# An antibody interface on the YcgL domain-containing protein PP_4590

The starting design is an antibody Fv that sits across the strands and neighbouring loops of the YcgL domain-containing protein PP_4590. All structures here are predicted, and each binding outcome is computed from them rather than measured.

Target sequence: MKRICSIYKSPRKNEMYLYVLKADGLERVPEGLLPFFGTPVHAFDLVLTPERKLAREDITKVLENLESQGYHLQMPPLEDEYIEHLPEELLRRNDPV

Starting design: VH: EVQLVQSGAEVKKPGASVKVSCKASGYTISDFNMHWVRQAPGQGLEWIGYIEVGSGKPTYRRKFQGRVTMTADTSTSTVYMELSSLRSEDTAVYYCARELFIIKIIAYWGQGTLVTVSS VL: DVQVTQSPSSLSASVGDRVTITCRSSQSLIDSAGDLLLSWYLHKPGKAPQLLIYEGSFRLSGVPDRFSGSGSGTDFTLTISSLQPEDFATYYCQQDYSDLPTFGQGTKVEIK

Co-folded model of the target and the binder:
Amino acid sequence: MKRICSIYKSPRKNEMYLYVLKADGLERVPEGLLPFFGTPVHAFDLVLTPERKLAREDITKVLENLESQGYHLQMPPLEDEYIEHLPEELLRRNDPV
Amino acid sequence: EVQLVQSGAEVKKPGASVKVSCKASGYTISDFNMHWVRQAPGQGLEWIGYIEVGSGKPTYRRKFQGRVTMTADTSTSTVYMELSSLRSEDTAVYYCARELFIIKIIAYWGQGTLVTVSS
Amino acid sequence: DVQVTQSPSSLSASVGDRVTITCRSSQSLIDSAGDLLLSWYLHKPGKAPQLLIYEGSFRLSGVPDRFSGSGSGTDFTLTISSLQPEDFATYYCQQDYSDLPTFGQGTKVEIK
Repeated sequence: MKRICSIYKSPRKNEMYLYVLKADGLERVPEGLLPFFGTPVHAFDLVLTPERKLAREDITKVLENLESQGYHLQMPPLEDEYIEHLPEELLRRNDPV
Repeated sequence: EVQLVQSGAEVKKPGASVKVSCKASGYTISDFNMHWVRQAPGQGLEWIGYIEVGSGKPTYRRKFQGRVTMTADTSTSTVYMELSSLRSEDTAVYYCARELFIIKIIAYWGQGTLVTVSS
Repeated sequence: DVQVTQSPSSLSASVGDRVTITCRSSQSLIDSAGDLLLSWYLHKPGKAPQLLIYEGSFRLSGVPDRFSGSGSGTDFTLTISSLQPEDFATYYCQQDYSDLPTFGQGTKVEIK
């Protein structure tokens, strides 16, 4: 129920984050994500429970993704004036099996 | 990279006002709160308030209510704090500070702006 | 308002000493998820404050592991296990429990 999550930031895009279970580290992160994300830089750890308040993400979705696929990708906020196009496979990020 | 660059030092007389700017880069300011914290000489850190930049809604500590105004200009990525009716005890270094993206903990700070109030 | 009070106000120590700073809150800082909503900052004159510890005991990445935090809802401790010359600074606790954050009055750590 209580999970320790490691949070990594992208060196390529400000405010893009990758959540993983600390016990798994990066081993369940798809290889195809890393060219886009860059080499993950550890930022901090966070205890996750169903009651955890996150500033911008739904804790239920985060926990589901960590359970089902071993990672959760949090994109920066989108701006009306600029949106960089994402690789097509990342547009389906966090799909369950 | 998140950076907060503040305006330069100010010298003011009692009764005047001061407006400190905080220019942000490396993120979209309308998505974050911006806090203001000060430190008077020989004193500790004192939280003043924050502004929800996207809505323009400020929240102030009661001590400053009525004397402080926080505003934002998203077109220039700049947040402002104005303090009126200055007194000598308002002499301090004033910091702007932003929360982490994922949880609401103050983590990114400007370099500080010295405001000196002297007669 | 939630008040936090630090002890001591100042201390002198030698390089290599173990240093302990306490912070006491006027009410429990445990939220509904069980998290301890207290942070510790380091502040040197002429520099911006620096976040060291969040949620009572977690170190931000890049903070040396000689810094540790602990707490029990109202009583919190920052420990520096072996003081280094660069640790000469003023340390502040800050409660994150309410929308109206408060800082402790600070603890100045001076080198003997």

H: and L: mark the antibody's heavy and light chains, each numbered sequentially. Residues without a prefix belong to the target.

CDR-H3 occupies the centre, where H:I102 rests on I7, Y17, Y19 and F44 and forms a backbone hydrogen bond with A55. Salt bridges flank it: H:R98 pairs with E15, while L:D35 and L:E55 both pair with R52. CDR-L2 follows the strand from H42 to V47.

## The CDR-H3 tip and its neighbouring loops

With H:F101P and H:I102V, computed binding goes down sharply. Originally the phenylalanine lies against E15, Y17, R56, Q74 and P77, and the isoleucine covers the hydrophobic centre. Both replacements are smaller, but the variant cannot be placed reliably, and neither can be blamed alone. The starting design remains the current lead.

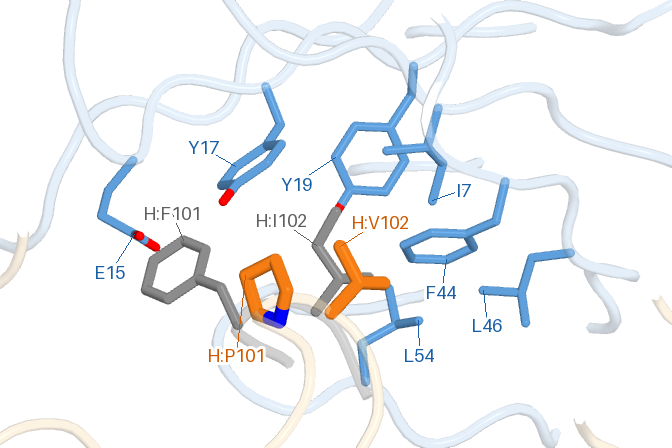
H:F101P and H:I102V near I7, Y17, Y19 and F44, with old side chains gray, new ones orange and target residues blue. Dashes in these pictures mark polar contacts in a single prediction; the text follows the consensus of the predictions, so the two can differ.

The pair H:D31F and L:D35I is expected to help. In CDR-H1, phenylalanine keeps the backbone hydrogen bond to R56 and extends the packing from P77 to L78 and E79. In CDR-L1, isoleucine trades a salt bridge for packing against R52, which L:A33 now also touches. Added nonpolar contact plausibly outweighs the lost charge pair, though the two effects cannot be separated. Both mutations enter the current lead.

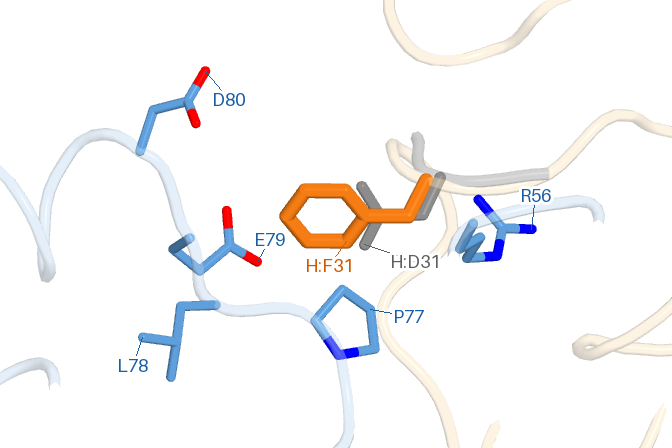
H:D31F beside R56, P77, L78 and E79.

H:F31W leaves computed binding about level. Tryptophan retains R56 and P77 but exchanges L78 and E79 for E15 and P76. The larger ring seems only to redistribute contact, and phenylalanine stays.

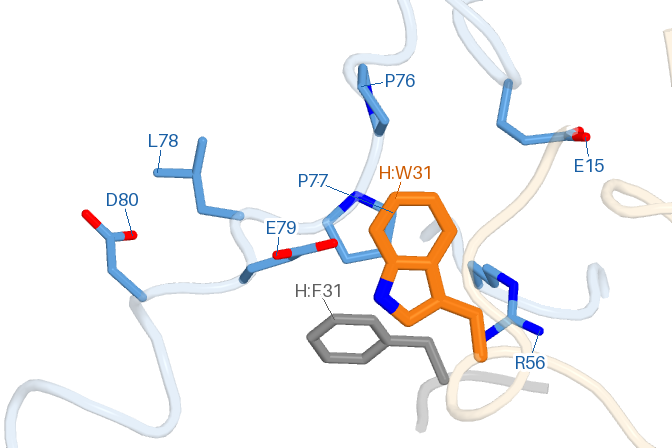
H:F31W with E15, R56 and P76 through E79.

Combining H:I102W with L:S61L is expected to hurt. Tryptophan keeps the bond to A55 but leaves I7, Y19 and F44 for R56 and Q74. In CDR-L2, leucine only grazes H42 and A43, where serine makes hydrogen bonds. The antibody shifts and loses its salt bridge to E15, suggesting that the extra bulk fits poorly at one or both sites. Neither mutation is kept.

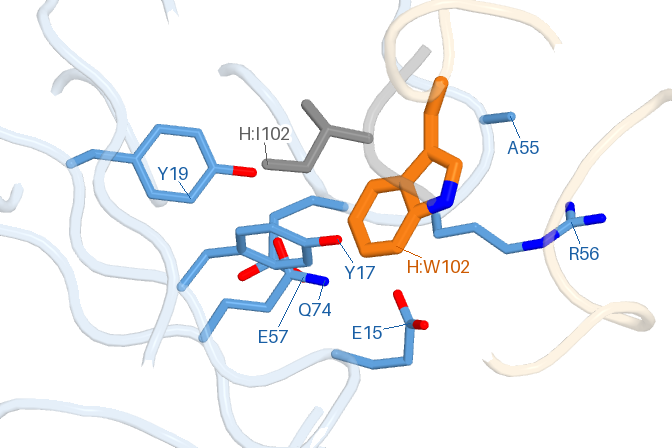
H:I102W among Y17, Y19, A55, R56 and Q74.

H:L100I makes no appreciable difference to computed binding. Either isomer lies against F44, and the loss of R56 contacts from H:F32 and the H:F101 backbone carries no evident cost. The current lead keeps leucine.

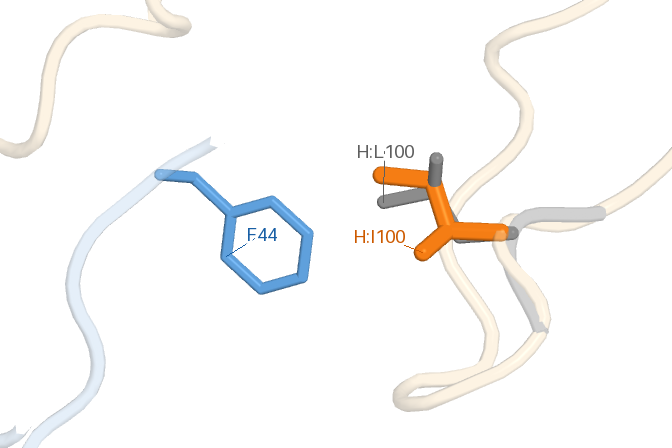
H:L100I next to F44.

Computed binding goes far down with H:F101V and H:I103M, and both are set aside. Valine removes the ring lying against Y17 and R56, while flexible methionine replaces the branched side chain on L46. No dependable model of the complex emerges to show which matters more.

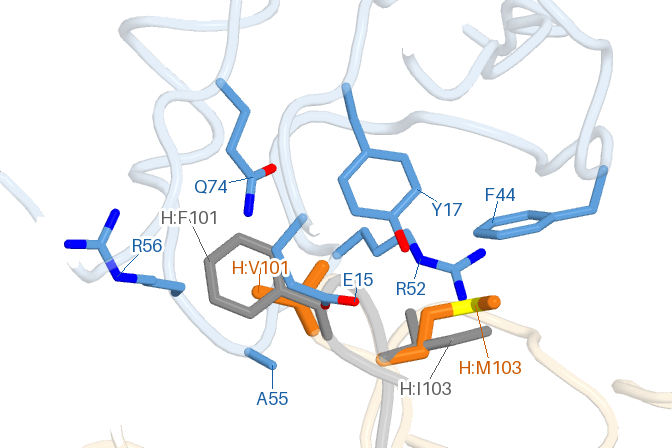
H:F101V and H:I103M near Y17, F44, R52 and R56.

## The charged flanks at E15 and R52

H:R98H, at the base of CDR-H3, is expected to hurt and is not adopted. Histidine, shorter and mostly neutral, loses the salt bridge to E15. CDR-H1 contacts also change: H:Y27 and H:T28 pick up E15, while H:F31 lets go of R56 and L78. Arginine's reach and charge probably suit this acidic edge better.

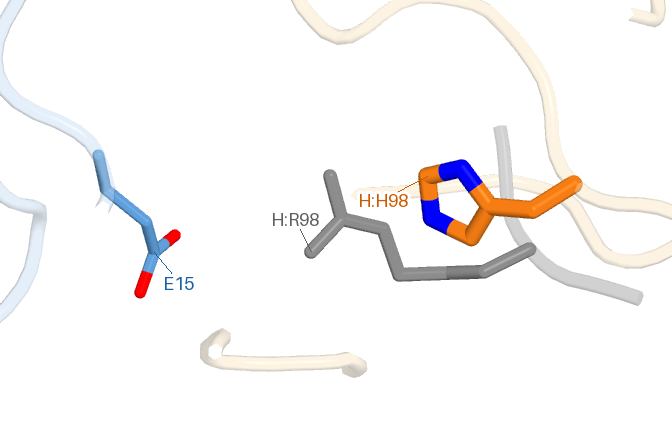
H:R98H beside E15.

H:R98S together with L:E55G sends computed binding steeply down, so the current lead stands. Neither replacement can form the original salt bridge, to E15 and R52 respectively. Losing both is a likely cause, although the new arrangement is too uncertain to inspect.

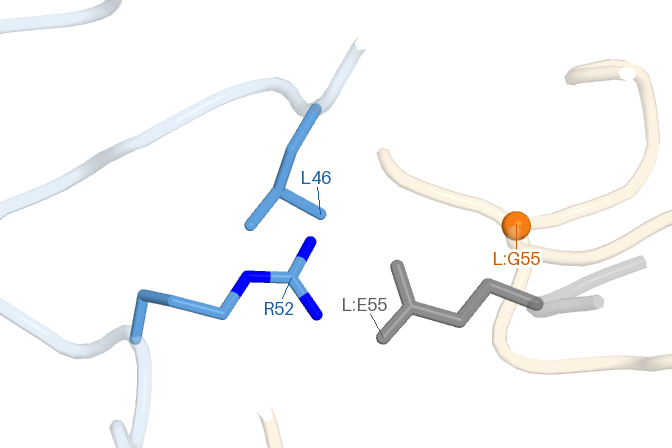
L:E55G near L46 and R52.

## Around Y17 and the hydrophobic centre

The design with H:F101M and L:I35W lowers computed binding and is dropped. Methionine touches the same residues as phenylalanine, but the backbone hydrogen bond to R56 disappears. Tryptophan spreads over V47, T49 and R52, while L:A33 loses R52. Either mutation could account for the cost.

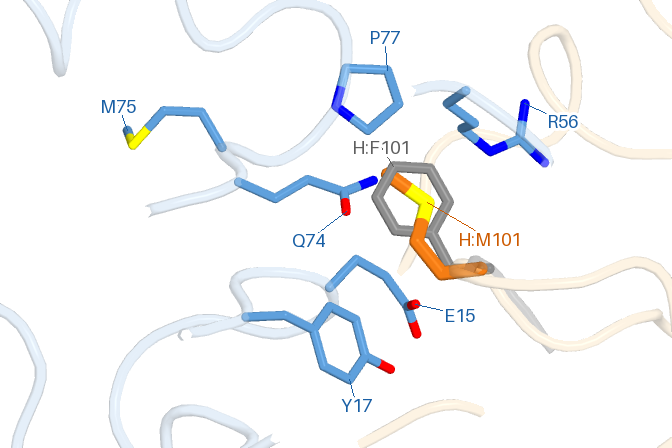
H:F101M among E15, Y17, R56, Q74 and P77.

On its own, H:F101P is expected to help, and it joins the current lead. Proline has a smaller footprint, on Y17 and F44, and H:I103 now reaches F44 too, while the H:R98 salt bridge is lost. The contacts do not readily explain the gain; proline may hold the loop in a favorable shape. Its earlier poor showing therefore points to H:I102V or the combination, though the background also differs.

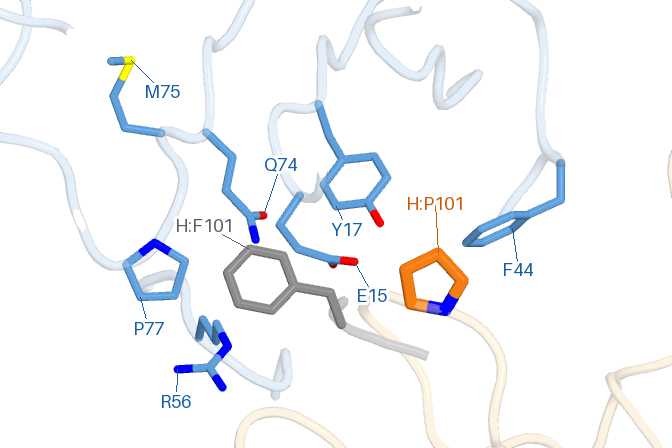
H:F101P with E15, Y17, F44 and R56.

With H:F32G and H:I102L, computed binding goes down. Glycine gives up the ring against E15 and may loosen CDR-H1, where H:G26 loses its hydrogen bond to N14. Leucine preserves the central packing except for L54, which isoleucine touches in the current lead. Their shares of the loss are unknown, and neither is carried forward.

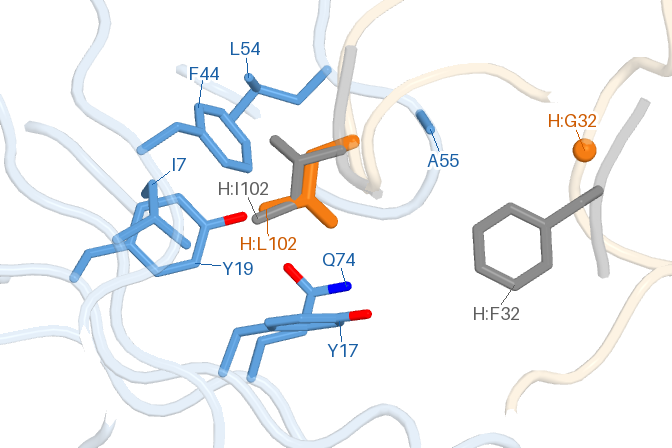
H:F32G and H:I102L with I7, Y17, Y19, F44 and L54.

## The light chain beside V47 and R52

L:I35Y plus L:E55Y is expected to hurt badly. Bulky rings replace both the isoleucine on V47 and R52 and the glutamate paired with R52. Crowding or lost charge could be responsible, but no trustworthy placement is available. The current lead is unchanged.

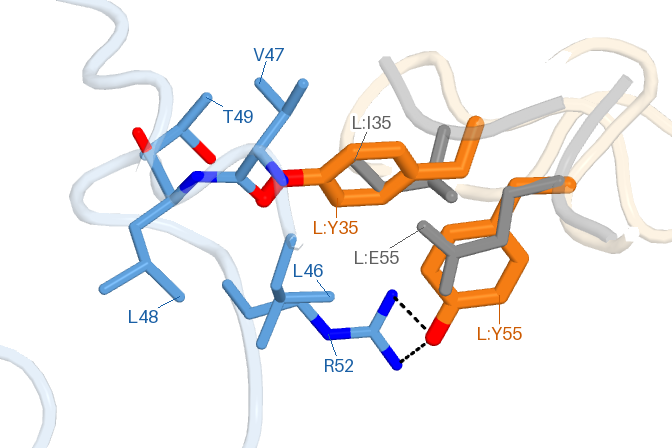
L:I35Y and L:E55Y near V47, T49 and R52.

L:I35Q alone brings computed binding down. Glutamine still touches V47 but no longer R52. A branched nonpolar side chain seems better suited to lying along the arginine, and isoleucine is retained.

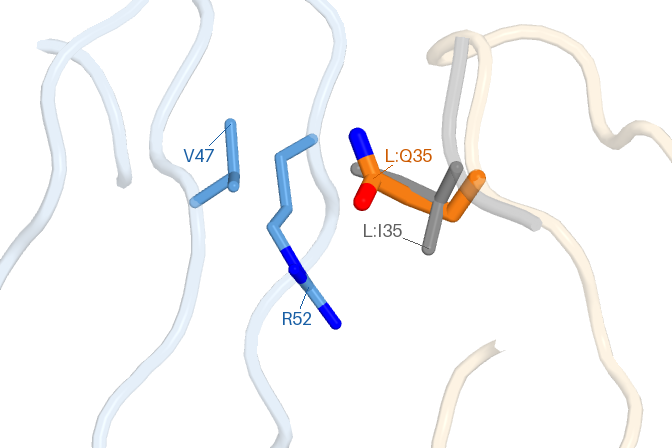
L:I35Q with V47 and R52.

## F44 and the surrounding rim

Computed binding holds roughly steady with H:L100N. Asparagine still meets F44, and CDR-H1 gains contacts as H:P101 and H:I103 leave that ring. The position apparently tolerates a polar side chain, but the current lead keeps leucine.

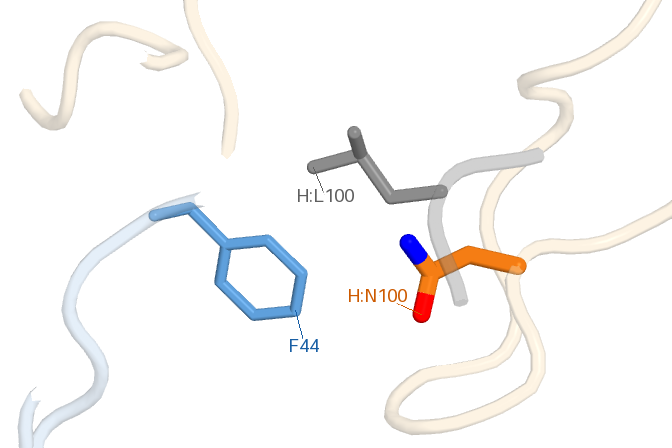
H:L100N beside F44.

H:F31Y with H:R98L is expected to hurt, and neither is kept. Tyrosine stays against R56 and P77 but loses the backbone hydrogen bond to R56. Leucine makes no lasting contact, although arginine itself only brushes E15 in the current lead. The missing bond or the missing charge may explain the decline.

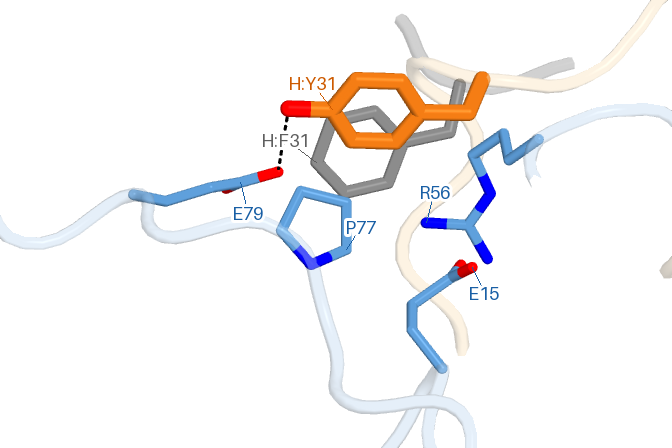
H:F31Y near E15, R56, P77 and E79.

After H:Y27W and H:I102Y, computed binding goes down by a wide margin, and the pair is discarded. Either ring at H:27 merely skims the target. Tyrosine at H:102 gains a hydrogen bond to Q74 but abandons I7, F44 and L54. As with tryptophan there, a large ring seems to miss part of the hydrophobic centre.

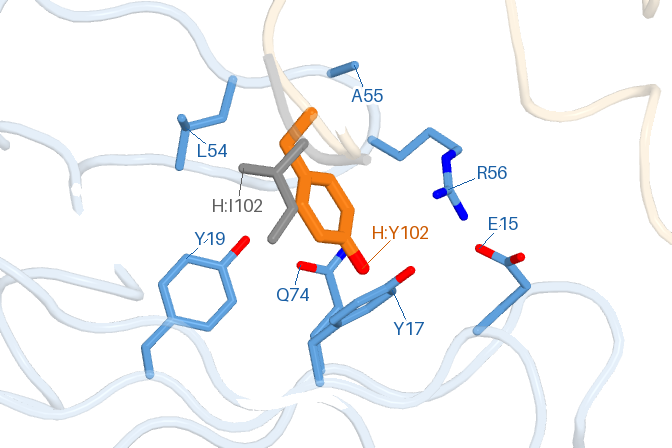
H:I102Y among Y17, Y19, L54, A55 and Q74.

Pairing H:R98L with L:F58R is expected to hurt greatly, leaving the current lead in place. The first removes a positive charge near E15, and the second puts one where an aromatic ring covers D45 and V47. The predicted complex is too doubtful to reveal the cause.

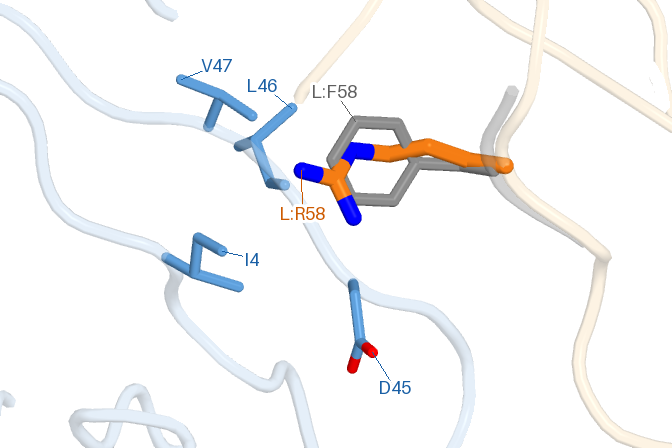
L:F58R near D45, L46 and V47.

With H:L100P and H:A107L, computed binding goes up strongly. Proline maintains contact with F44, and leucine reaches the same ring from a CDR-H3 position where alanine has no stable contact. H:P101 and H:I103 leave F44, the H:R98 salt bridge returns, and CDR-H1 adds packing against P77 and L78. A stiffer loop and a longer nonpolar side chain may both contribute. Both mutations are kept.

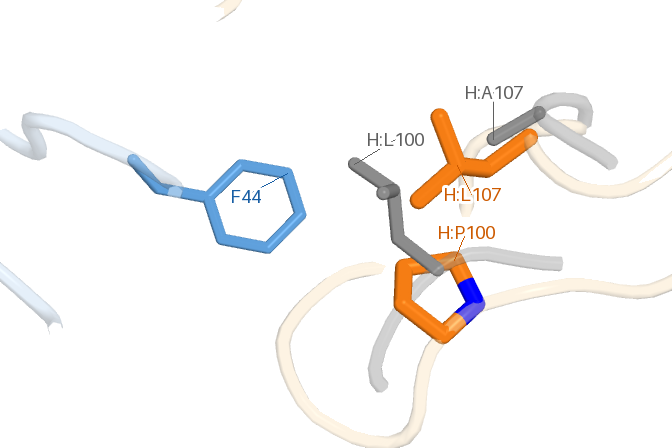
H:L100P and H:A107L beside F44, with the old binder laid onto the new pose.

## What this target wants from a binder

The best design overall carries H:D31F, H:L100P, H:F101P, H:A107L and L:D35I, and its predicted binding is far better than that of the start.

Best design: VH: EVQLVQSGAEVKKPGASVKVSCKASGYTISFFNMHWVRQAPGQGLEWIGYIEVGSGKPTYRRKFQGRVTMTADTSTSTVYMELSSLRSEDTAVYYCAREPPIIKIILYWGQGTLVTVSS VL: DVQVTQSPSSLSASVGDRVTITCRSSQSLIDSAGILLLSWYLHKPGKAPQLLIYEGSFRLSGVPDRFSGSGSGTDFTLTISSLQPEDFATYYCQQDYSDLPTFGQGTKVEIK

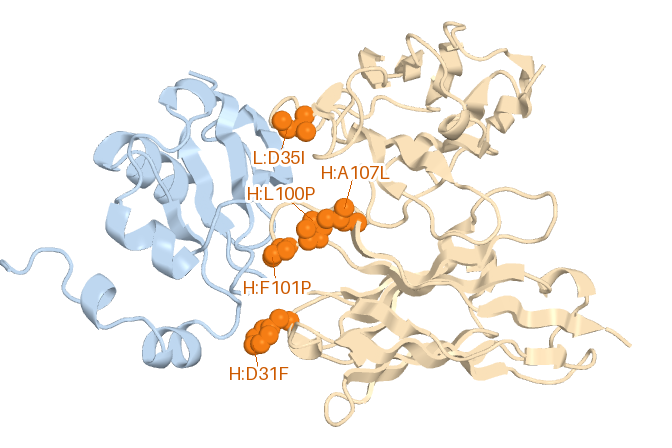
The whole final complex, with the target pale blue, the binder pale orange and side chains that differ from the start as orange spheres.

At the centre, the predictions favor isoleucine at H:102, covering I7, Y17, Y19 and F44 with its backbone bonded to A55. Every design replacing it fares worse, though each includes a second mutation. Beside it they favor proline at H:101, and proline at H:100 together with leucine at H:107 against F44. H:100 also tolerates leucine, isoleucine or asparagine.

On the flanks, they favor arginine at H:98 for E15, and nonpolar isoleucine at L:35 alongside glutamate at L:55 for R52. Phenylalanine or tryptophan at H:31 suits the P77 loop. The best design also retains L:F58 over V47 and the hydrogen bonds of L:S61 to H42 and A43, though these positions, like L:55, are varied only in pairs.

The predictions argue against large rings at H:102, removing the charges facing E15 and R52 at H:98 and L:55, and glutamine at L:35. A side chain that touches more of this target does not necessarily raise computed binding.